The target is human barrier-to-autointegration factor-like protein.

Target sequence: MDNMSPRLRAFLSEPIGEKDVCWVDGISHELAINLVTKGINKAYILLGQFLLMHKNEAEFQRWLICCFGATECEAQQTSHCLKEWCACFL

Starting minibinder sequence: VSSIEEKLEKAFGKEGEKILKEMAEKYGGVEFSEEYRGVIPLGYYVANSKKLTEEVEEIFDELREELA

Predicted starting complex, target first:
Amino acid sequence: MDNMSPRLRAFLSEPIGEKDVCWVDGISHELAINLVTKGINKAYILLGQFLLMHKNEAEFQRWLICCFGATECEAQQTSHCLKEWCACFL
Amino acid sequence: VSSIEEKLEKAFGKEGEKILKEMAEKYGGVEFSEEYRGVIPLGYYVANSKKLTEEVEEIFDELREELA
Repeated sequence: MDNMSPRLRAFLSEPIGEKDVCWVDGISHELAINLVTKGINKAYILLGQFLLMHKNEAEFQRWLICCFGATECEAQQTSHCLKEWCACFL
Repeated sequence: VSSIEEKLEKAFGKEGEKILKEMAEKYGGVEFSEEYRGVIPLGYYVANSKKLTEEVEEIFDELREELA
């Protein structure tokens, strides 16, 4: 069980609003570029996709890895970040 | 403007219309794959409202069927 990262804490501490996709924990600079190239430039778009996938972490992680070249670590951090947001606010 | 955007407007009235207006101003002319186009307004709505009601879930279900 990991301590809450500063990025995760920051993400959960503020409204998602218009935050860029790189605010989501786990989104490296290179992964962010790949996402933005496909039009996924805002954190709320990733949230929408996660919800579209029934909040299924494994499916969401697979999507990030296969379509955007995420590492397993990045995909796990990102899905955890979005799952925690949903748990806190939904 | 996608059919999901129309469904949001129909389901949520003036709140949905407001959200769609804000999205159109931000994303006018931006091209996405059809899959991501539908999640943009839904993600925005949930992120800002913090509501994942049965009505919202039904709209997600409709999008899933469109993409299937």

All structures and binding effects described here are computed, not measured.

The first mutant combines E6R, F12L, M23F and L52Y. Binder M23 rests on target Y44 and binder L52 on target L90, while the other two sites make no stable contact. Predicted affinity is slightly higher, and the mutant becomes the incumbent, the design on which further mutations are made. Binder F23 keeps the contact with target Y44, and binder Y52 spans target L51 and L90. Wider coverage of these leucines may help, but no mutation is isolated.

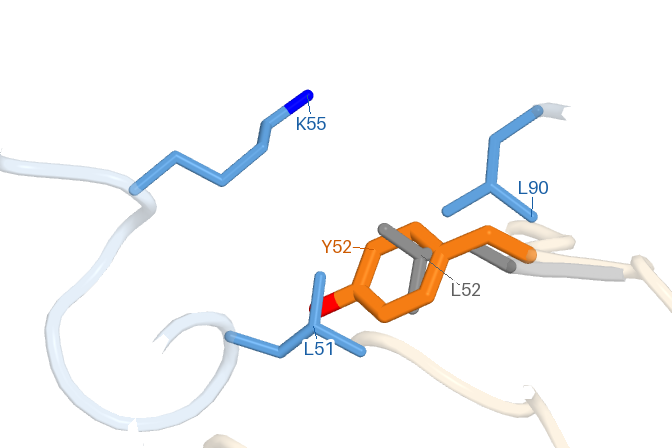
Binder L52Y beside target L51, K55 and L90, with the old side chain gray, the new one orange and target residues blue. These views use one predicted model apiece and draw its polar contacts as dashes; a bond that most other predictions lack is treated as absent in the text.

F23M, Y36R, G43A and K50G come next. Binder F23 touches target Y44, binder Y36 lies against target I40 and W63, binder G43 grazes target Y44, L47 and G48, and binder K50 meets target W85 and F89. The result is a predicted loss. Binder R36 hydrogen-bonds to the target K38 backbone but leaves W63, and binder A43 settles on target Y44. Binder M23 and G50 hardly reach the target, so lost aromatic packing may outweigh the new contacts.

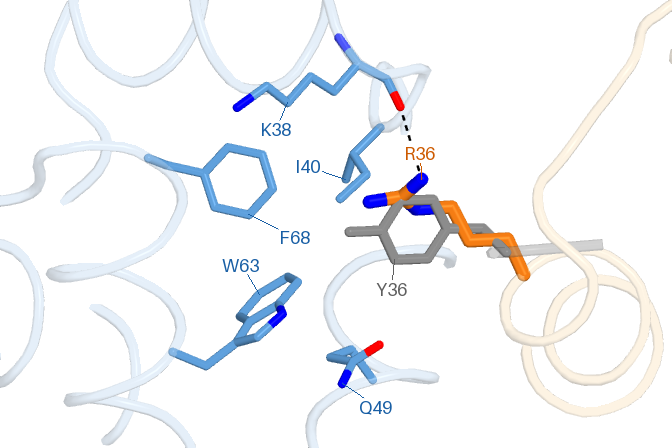
Binder Y36R with target K38, I40, Q49, W63 and F68.

K50T alone shortens the binder loop residue lying on target W85 and F89. Predicted binding is essentially unchanged, and the incumbent stays. Threonine reaches both rings, suggesting that lysine's length and charge are dispensable here.

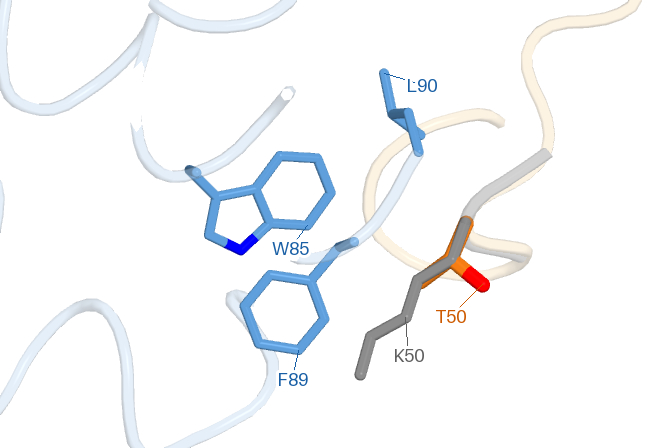
Binder K50T with target W85, F89 and L90.

E17K, F23V, K26R and Y52L alter, respectively, a noncontacting site, a contact with target Y44, a salt bridge to target E18 and the ring on target L51 and L90. This mutant is predicted to bind about as well and is not kept. Binder V23 loses target Y44 and binder L52 loses target L51. Binder R26 keeps the bridge and adds packing, while binder Y27 engages target N41 and Y44, which may offset those losses.

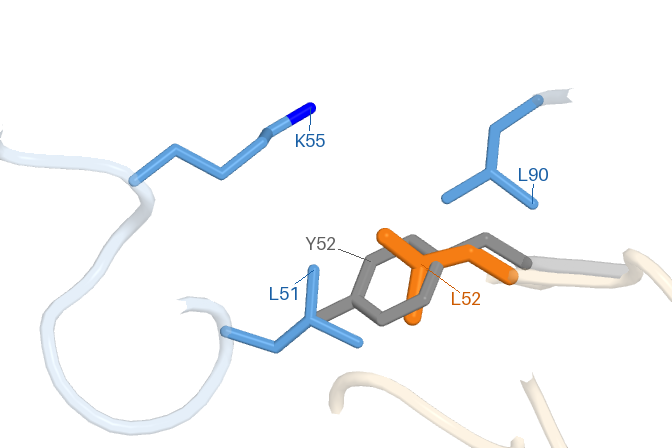
Binder Y52L with target L51, K55 and L90.

Another mutant carries E22K, V46I and K50T. Binder E22 has no lasting partner, binder V46 sits among target L47, L51 and L90, and binder K50 lies on target W85 and F89. Predicted binding is improved, and all three mutations are carried forward. Binder I46 and T50 retain the same partners. Because K50T was neutral alone, a fuller fit of isoleucine among the leucines is a plausible cause, though E22K may contribute.

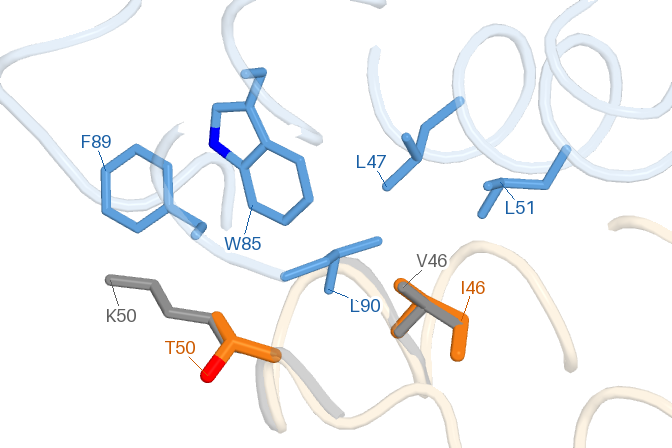
Binder V46I and K50T with target L47, L51, W85, F89 and L90.

E25K, G38F, S49T and V56I all replace binder residues without a regular target contact. Predicted affinity is lower. The new side chains make no stable contact either, but elsewhere the salt bridge to target E18 passes from binder K26 to K22, and binder Y36 leaves target I40. The contacts do not identify a cause.

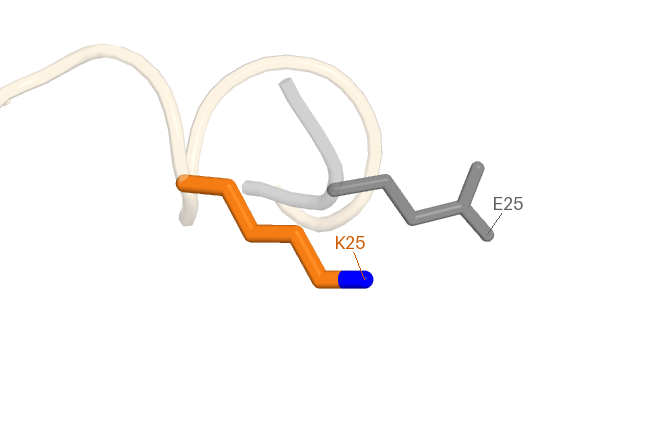
Binder E25K, with the old binder overlaid on the new pose and no target residue near enough to draw.

V1M, E17D, P41M and N48I change three noncontacting sites and an asparagine that brushes target G17. A predicted gain makes this mutant the incumbent. Binder I48 now lies against target G17, where the absence of a side chain may let a nonpolar group approach the backbone. Binder Y36 also trades target I40 and W63 for a hydrogen bond to Q49. Credit cannot be assigned to one mutation.

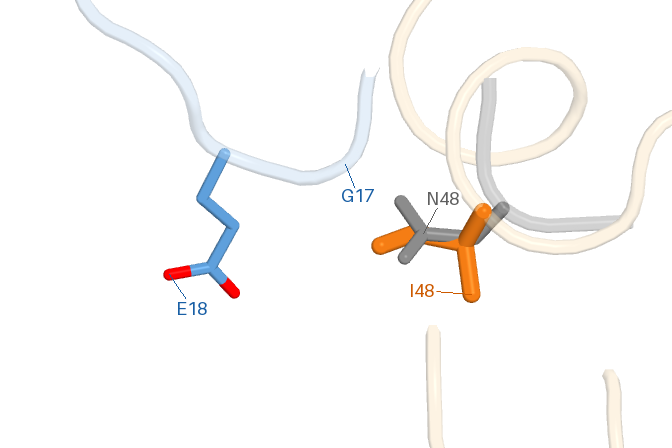
Binder N48I with target G17 and E18.

Y36R, I46V, T50K and Y52F are then combined. Binder Y36 bonds to target Q49, binder I46 touches target L47, L51, W85 and L90, binder T50 meets target P15, W85 and F89, and binder Y52 covers target L51 and L90. The mutant is predicted to bind worse. Binder R36 turns to target K38 and I40, and binder F52 exchanges target L90 for K55. Neither binder V46 nor K50 holds target W85, so thinner hydrophobic packing is a possible reason.

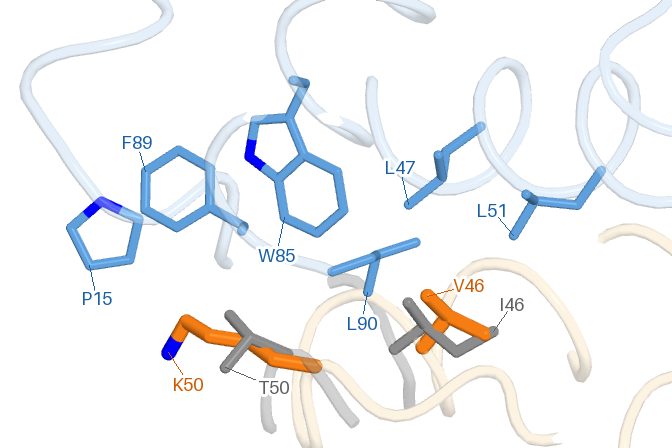
Binder I46V and T50K with target P15, L47, L51, W85, F89 and L90.

E15A, K26R, Y36R and Y52L affect a noncontacting site, the salt bridge to target E18, the hydrogen bond to target Q49 and the packing against target L51 and L90. Predicted binding is greatly reduced. No reliable bound arrangement emerges, so new contacts cannot be read. K26R and Y52L were tolerated together earlier, which casts suspicion on Y36R without isolating it.

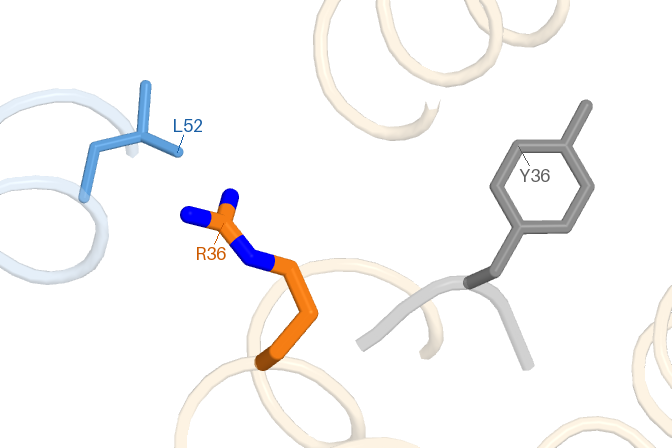
Binder Y36R near target L52, with the old binder overlaid on the new pose.

L63Y enlarges a binder residue that only skims target L52. The predicted loss is large. Tyrosine makes the same marginal contact. Its bulk may fit poorly, but the contacts do not explain so large an effect.

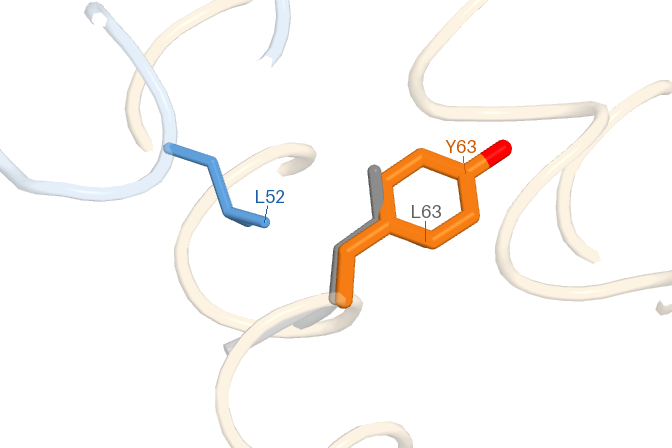
Binder L63Y beside target L52.

The next mutant has Y27M, V39K and D61N. Binder Y27 hydrogen-bonds to target N41 and Y44, binder V39 fits against target G48 and L52, and binder D61 grazes target H54. Predicted affinity is far lower, and the binder's placement becomes uncertain. Burying a lysine charge against a nonpolar helix face could be responsible, as could removing the tyrosine's hydrogen bonds.

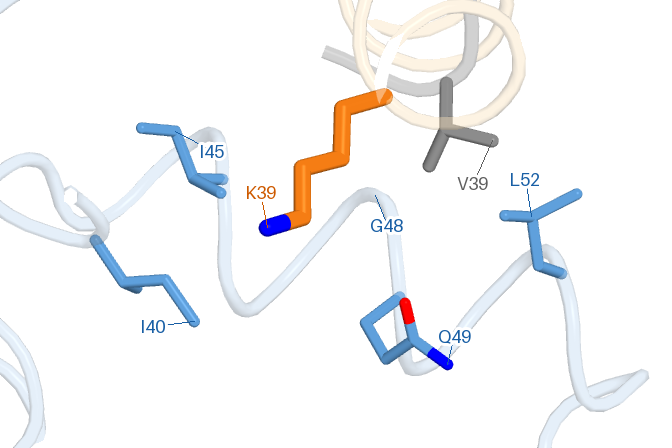
Binder V39K with target I40, I45, G48, Q49 and L52.

K26H, G43K, Y44M and F60E are made together. Binder K26 pairs with target E18, binder G43 lies close to target Y44, L47 and G48, binder Y44 engages target E18 and Y44, and binder F60 covers target L51 and L52. The mutant is predicted to bind much worse, with no dependable pose. Lysine may crowd the space at the glycine, and glutamate is probably a poor partner for two leucines.

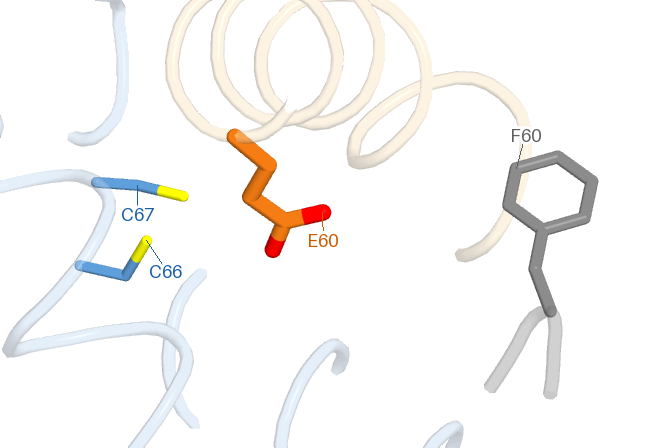
Binder F60E near target C66 and C67, with the old binder overlaid on the new pose.

I46V alone trims one carbon from the binder side chain touching target L47, L51, W85 and L90. Predicted binding is reduced. Valine keeps the leucines but misses target W85. This isolates a benefit of isoleucine, probably from filling the hydrophobic site more completely.

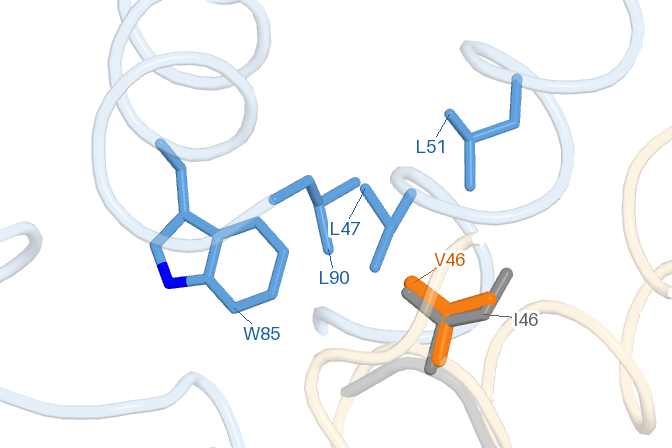
Binder I46V with target L47, L51, W85 and L90.

Y44L, T50L, D61L and R64N follow. Binder Y44 contacts target E18 and Y44, binder T50 meets target P15, W85 and F89, and binder D61 skims target H54. Binder R64 hydrogen-bonds to that histidine and to the backbone of target L51 and L52. There is a large predicted loss, and the complex cannot be modelled with confidence. Leucine cannot replace tyrosine's hydrogen bond, and asparagine probably lacks arginine's reach, but these effects are not separated.

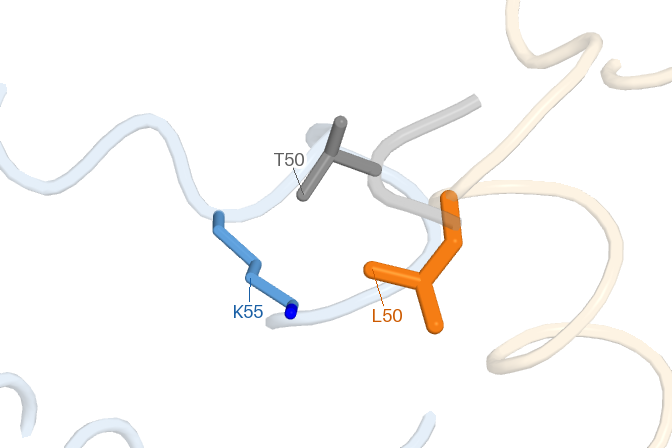
Binder T50L near target K55, with the old binder overlaid on the new pose.

T50I replaces the binder threonine lying against target P15, W85 and F89. Predicted affinity is lower. Isoleucine keeps those partners, while contacts elsewhere lapse, including the hydrogen bond from binder Y36 to target Q49. Since the longer lysine was tolerated, branched bulk or lost polarity seems a likelier cause than length.

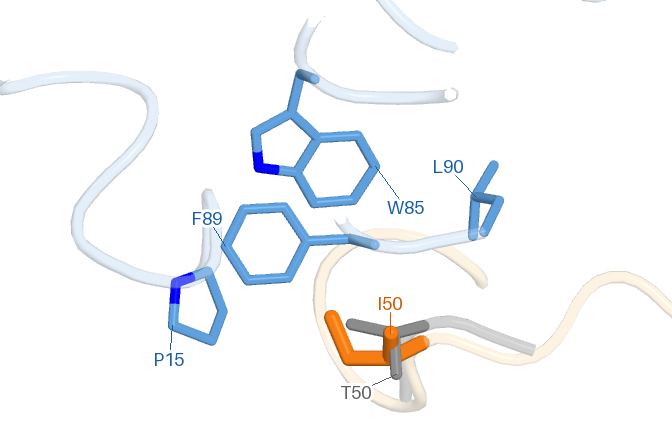
Binder T50I with target P15, W85, F89 and L90.

I40F puts a ring where binder I40 meets target Y44 and I45. This mutant is predicted to bind worse. Phenylalanine retains only target I45, and the backbone hydrogen bond between binder A47 and target G17 disappears. The ring may shift how the binder helix sits.

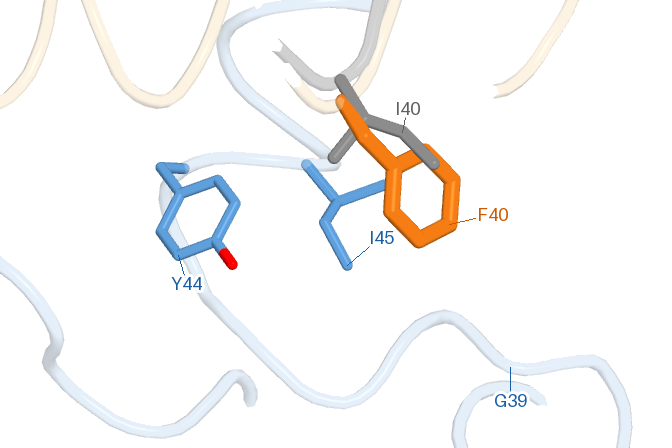
Binder I40F with target G39, Y44 and I45.

I46W, I48S, F60I and R64S change the binder residues that touch, respectively, the site around target L47 and W85, target G17, target L51 and L52, and the region around target H54. Predicted binding is sharply reduced, leaving no trustworthy pose. Tryptophan may overfill its site while the smaller replacements give up packing and hydrogen bonds.

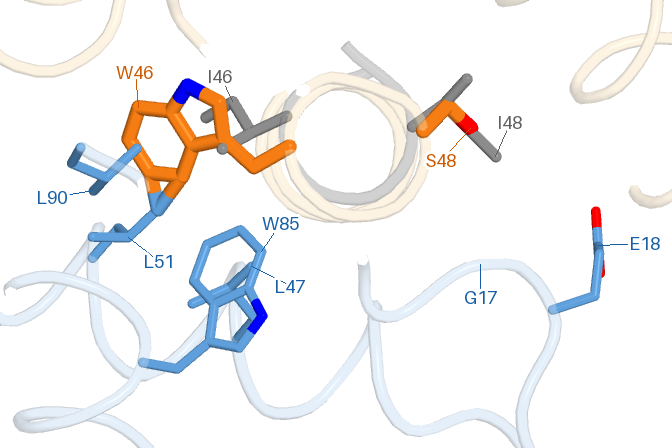
Binder I46W and I48S with target G17, E18, L47, L51, W85 and L90.

G38F alone replaces a binder glycine that has no stable target contact. Predicted affinity is higher, and the mutation is kept. Phenylalanine makes no such contact either, but binder F23, Y27 and V30 gain packing on target Y44, I45 and K38, respectively, as binder K26 loses its salt bridge. The benefit appears indirect, perhaps because replacing a flexible glycine steadies the helix.

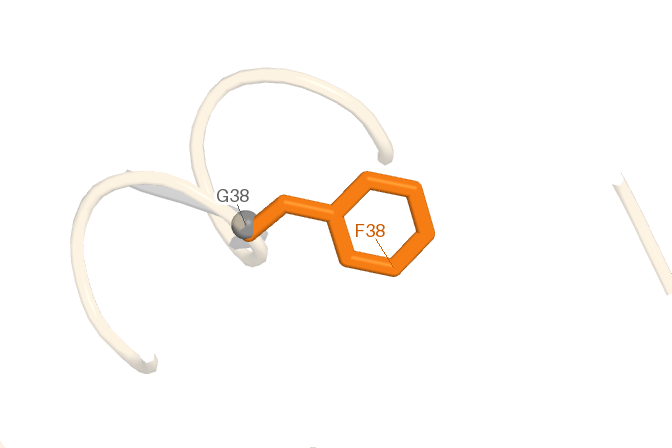
Binder G38F, with no target residue near enough to draw.

V56I adds one carbon at another noncontacting binder position. A slight predicted gain makes it the incumbent. Isoleucine stays off the target and some contacts elsewhere lapse, so the interface offers no explanation, although packing within the binder might. G38F and V56I both appeared in an earlier predicted loss, which may therefore reflect E25K, S49T or the different sequence background.

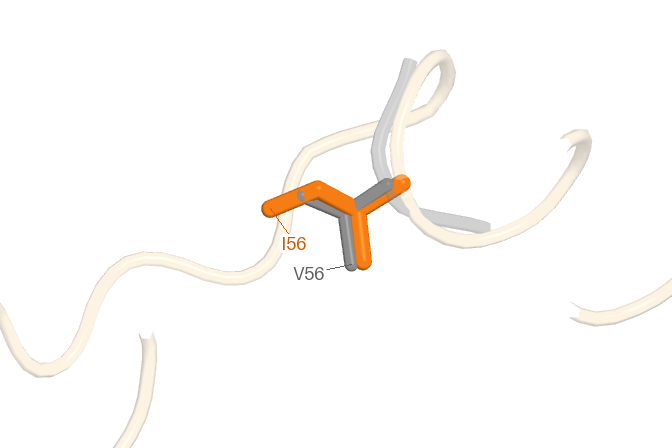
Binder V56I, with no target residue near enough to draw.

This incumbent is the best design overall, with a confidently modelled interface and far higher predicted affinity than the start. It carries V1M, E6R, F12L, E17D, E22K, M23F, G38F, P41M, V46I, N48I, K50T, L52Y and V56I.

Final sequence: MSSIERKLEKALGKEGDKILKKFAEKYGGVEFSEEYRFVIMLGYYIAISTKYTEEIEEIFDELREELA

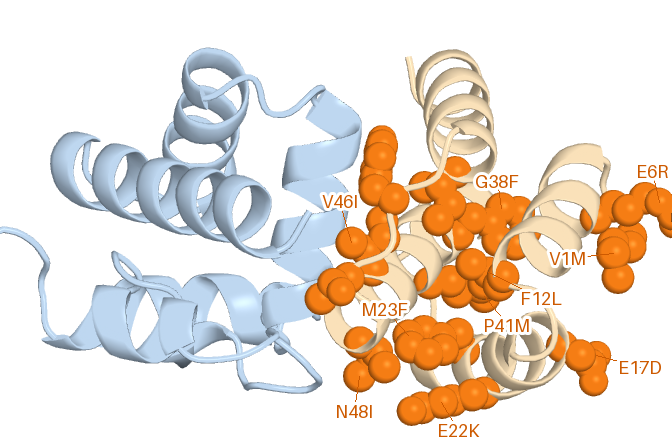
The final complex, with the target pale blue, the binder pale orange and side chains that differ from the start as orange spheres.

The predictions favor a binder that lays closely sized nonpolar side chains along the target helix from Y44 to L52. Binder V39, I40 and F60 cover that face, binder I46 and Y52 bridge target L51 and L90, and a compact T50 on the binder meets target P15, W85 and F89. Binder A47 and I48 lie against the target loop at G17. Single mutations support isoleucine over valine at binder position 46, isoleucine over phenylalanine at 40 and threonine over isoleucine at 50. Away from the interface, they support phenylalanine at 38 and, slightly, isoleucine at 56.

Around this core, the favored design has polar side chains whose separate contributions are untested: binder K22 and Y44 pair with target E18, binder Y27 with target Y44, binder Y36 with target Q49, and binder R64 with target H54 and the nearby backbone. The predictions strongly disfavor tyrosine at binder position 63. On the less certain evidence of combined mutations, they also argue against arginine at binder position 36, charges at 39, 43 or 60, tryptophan at 46 and short replacements for R64.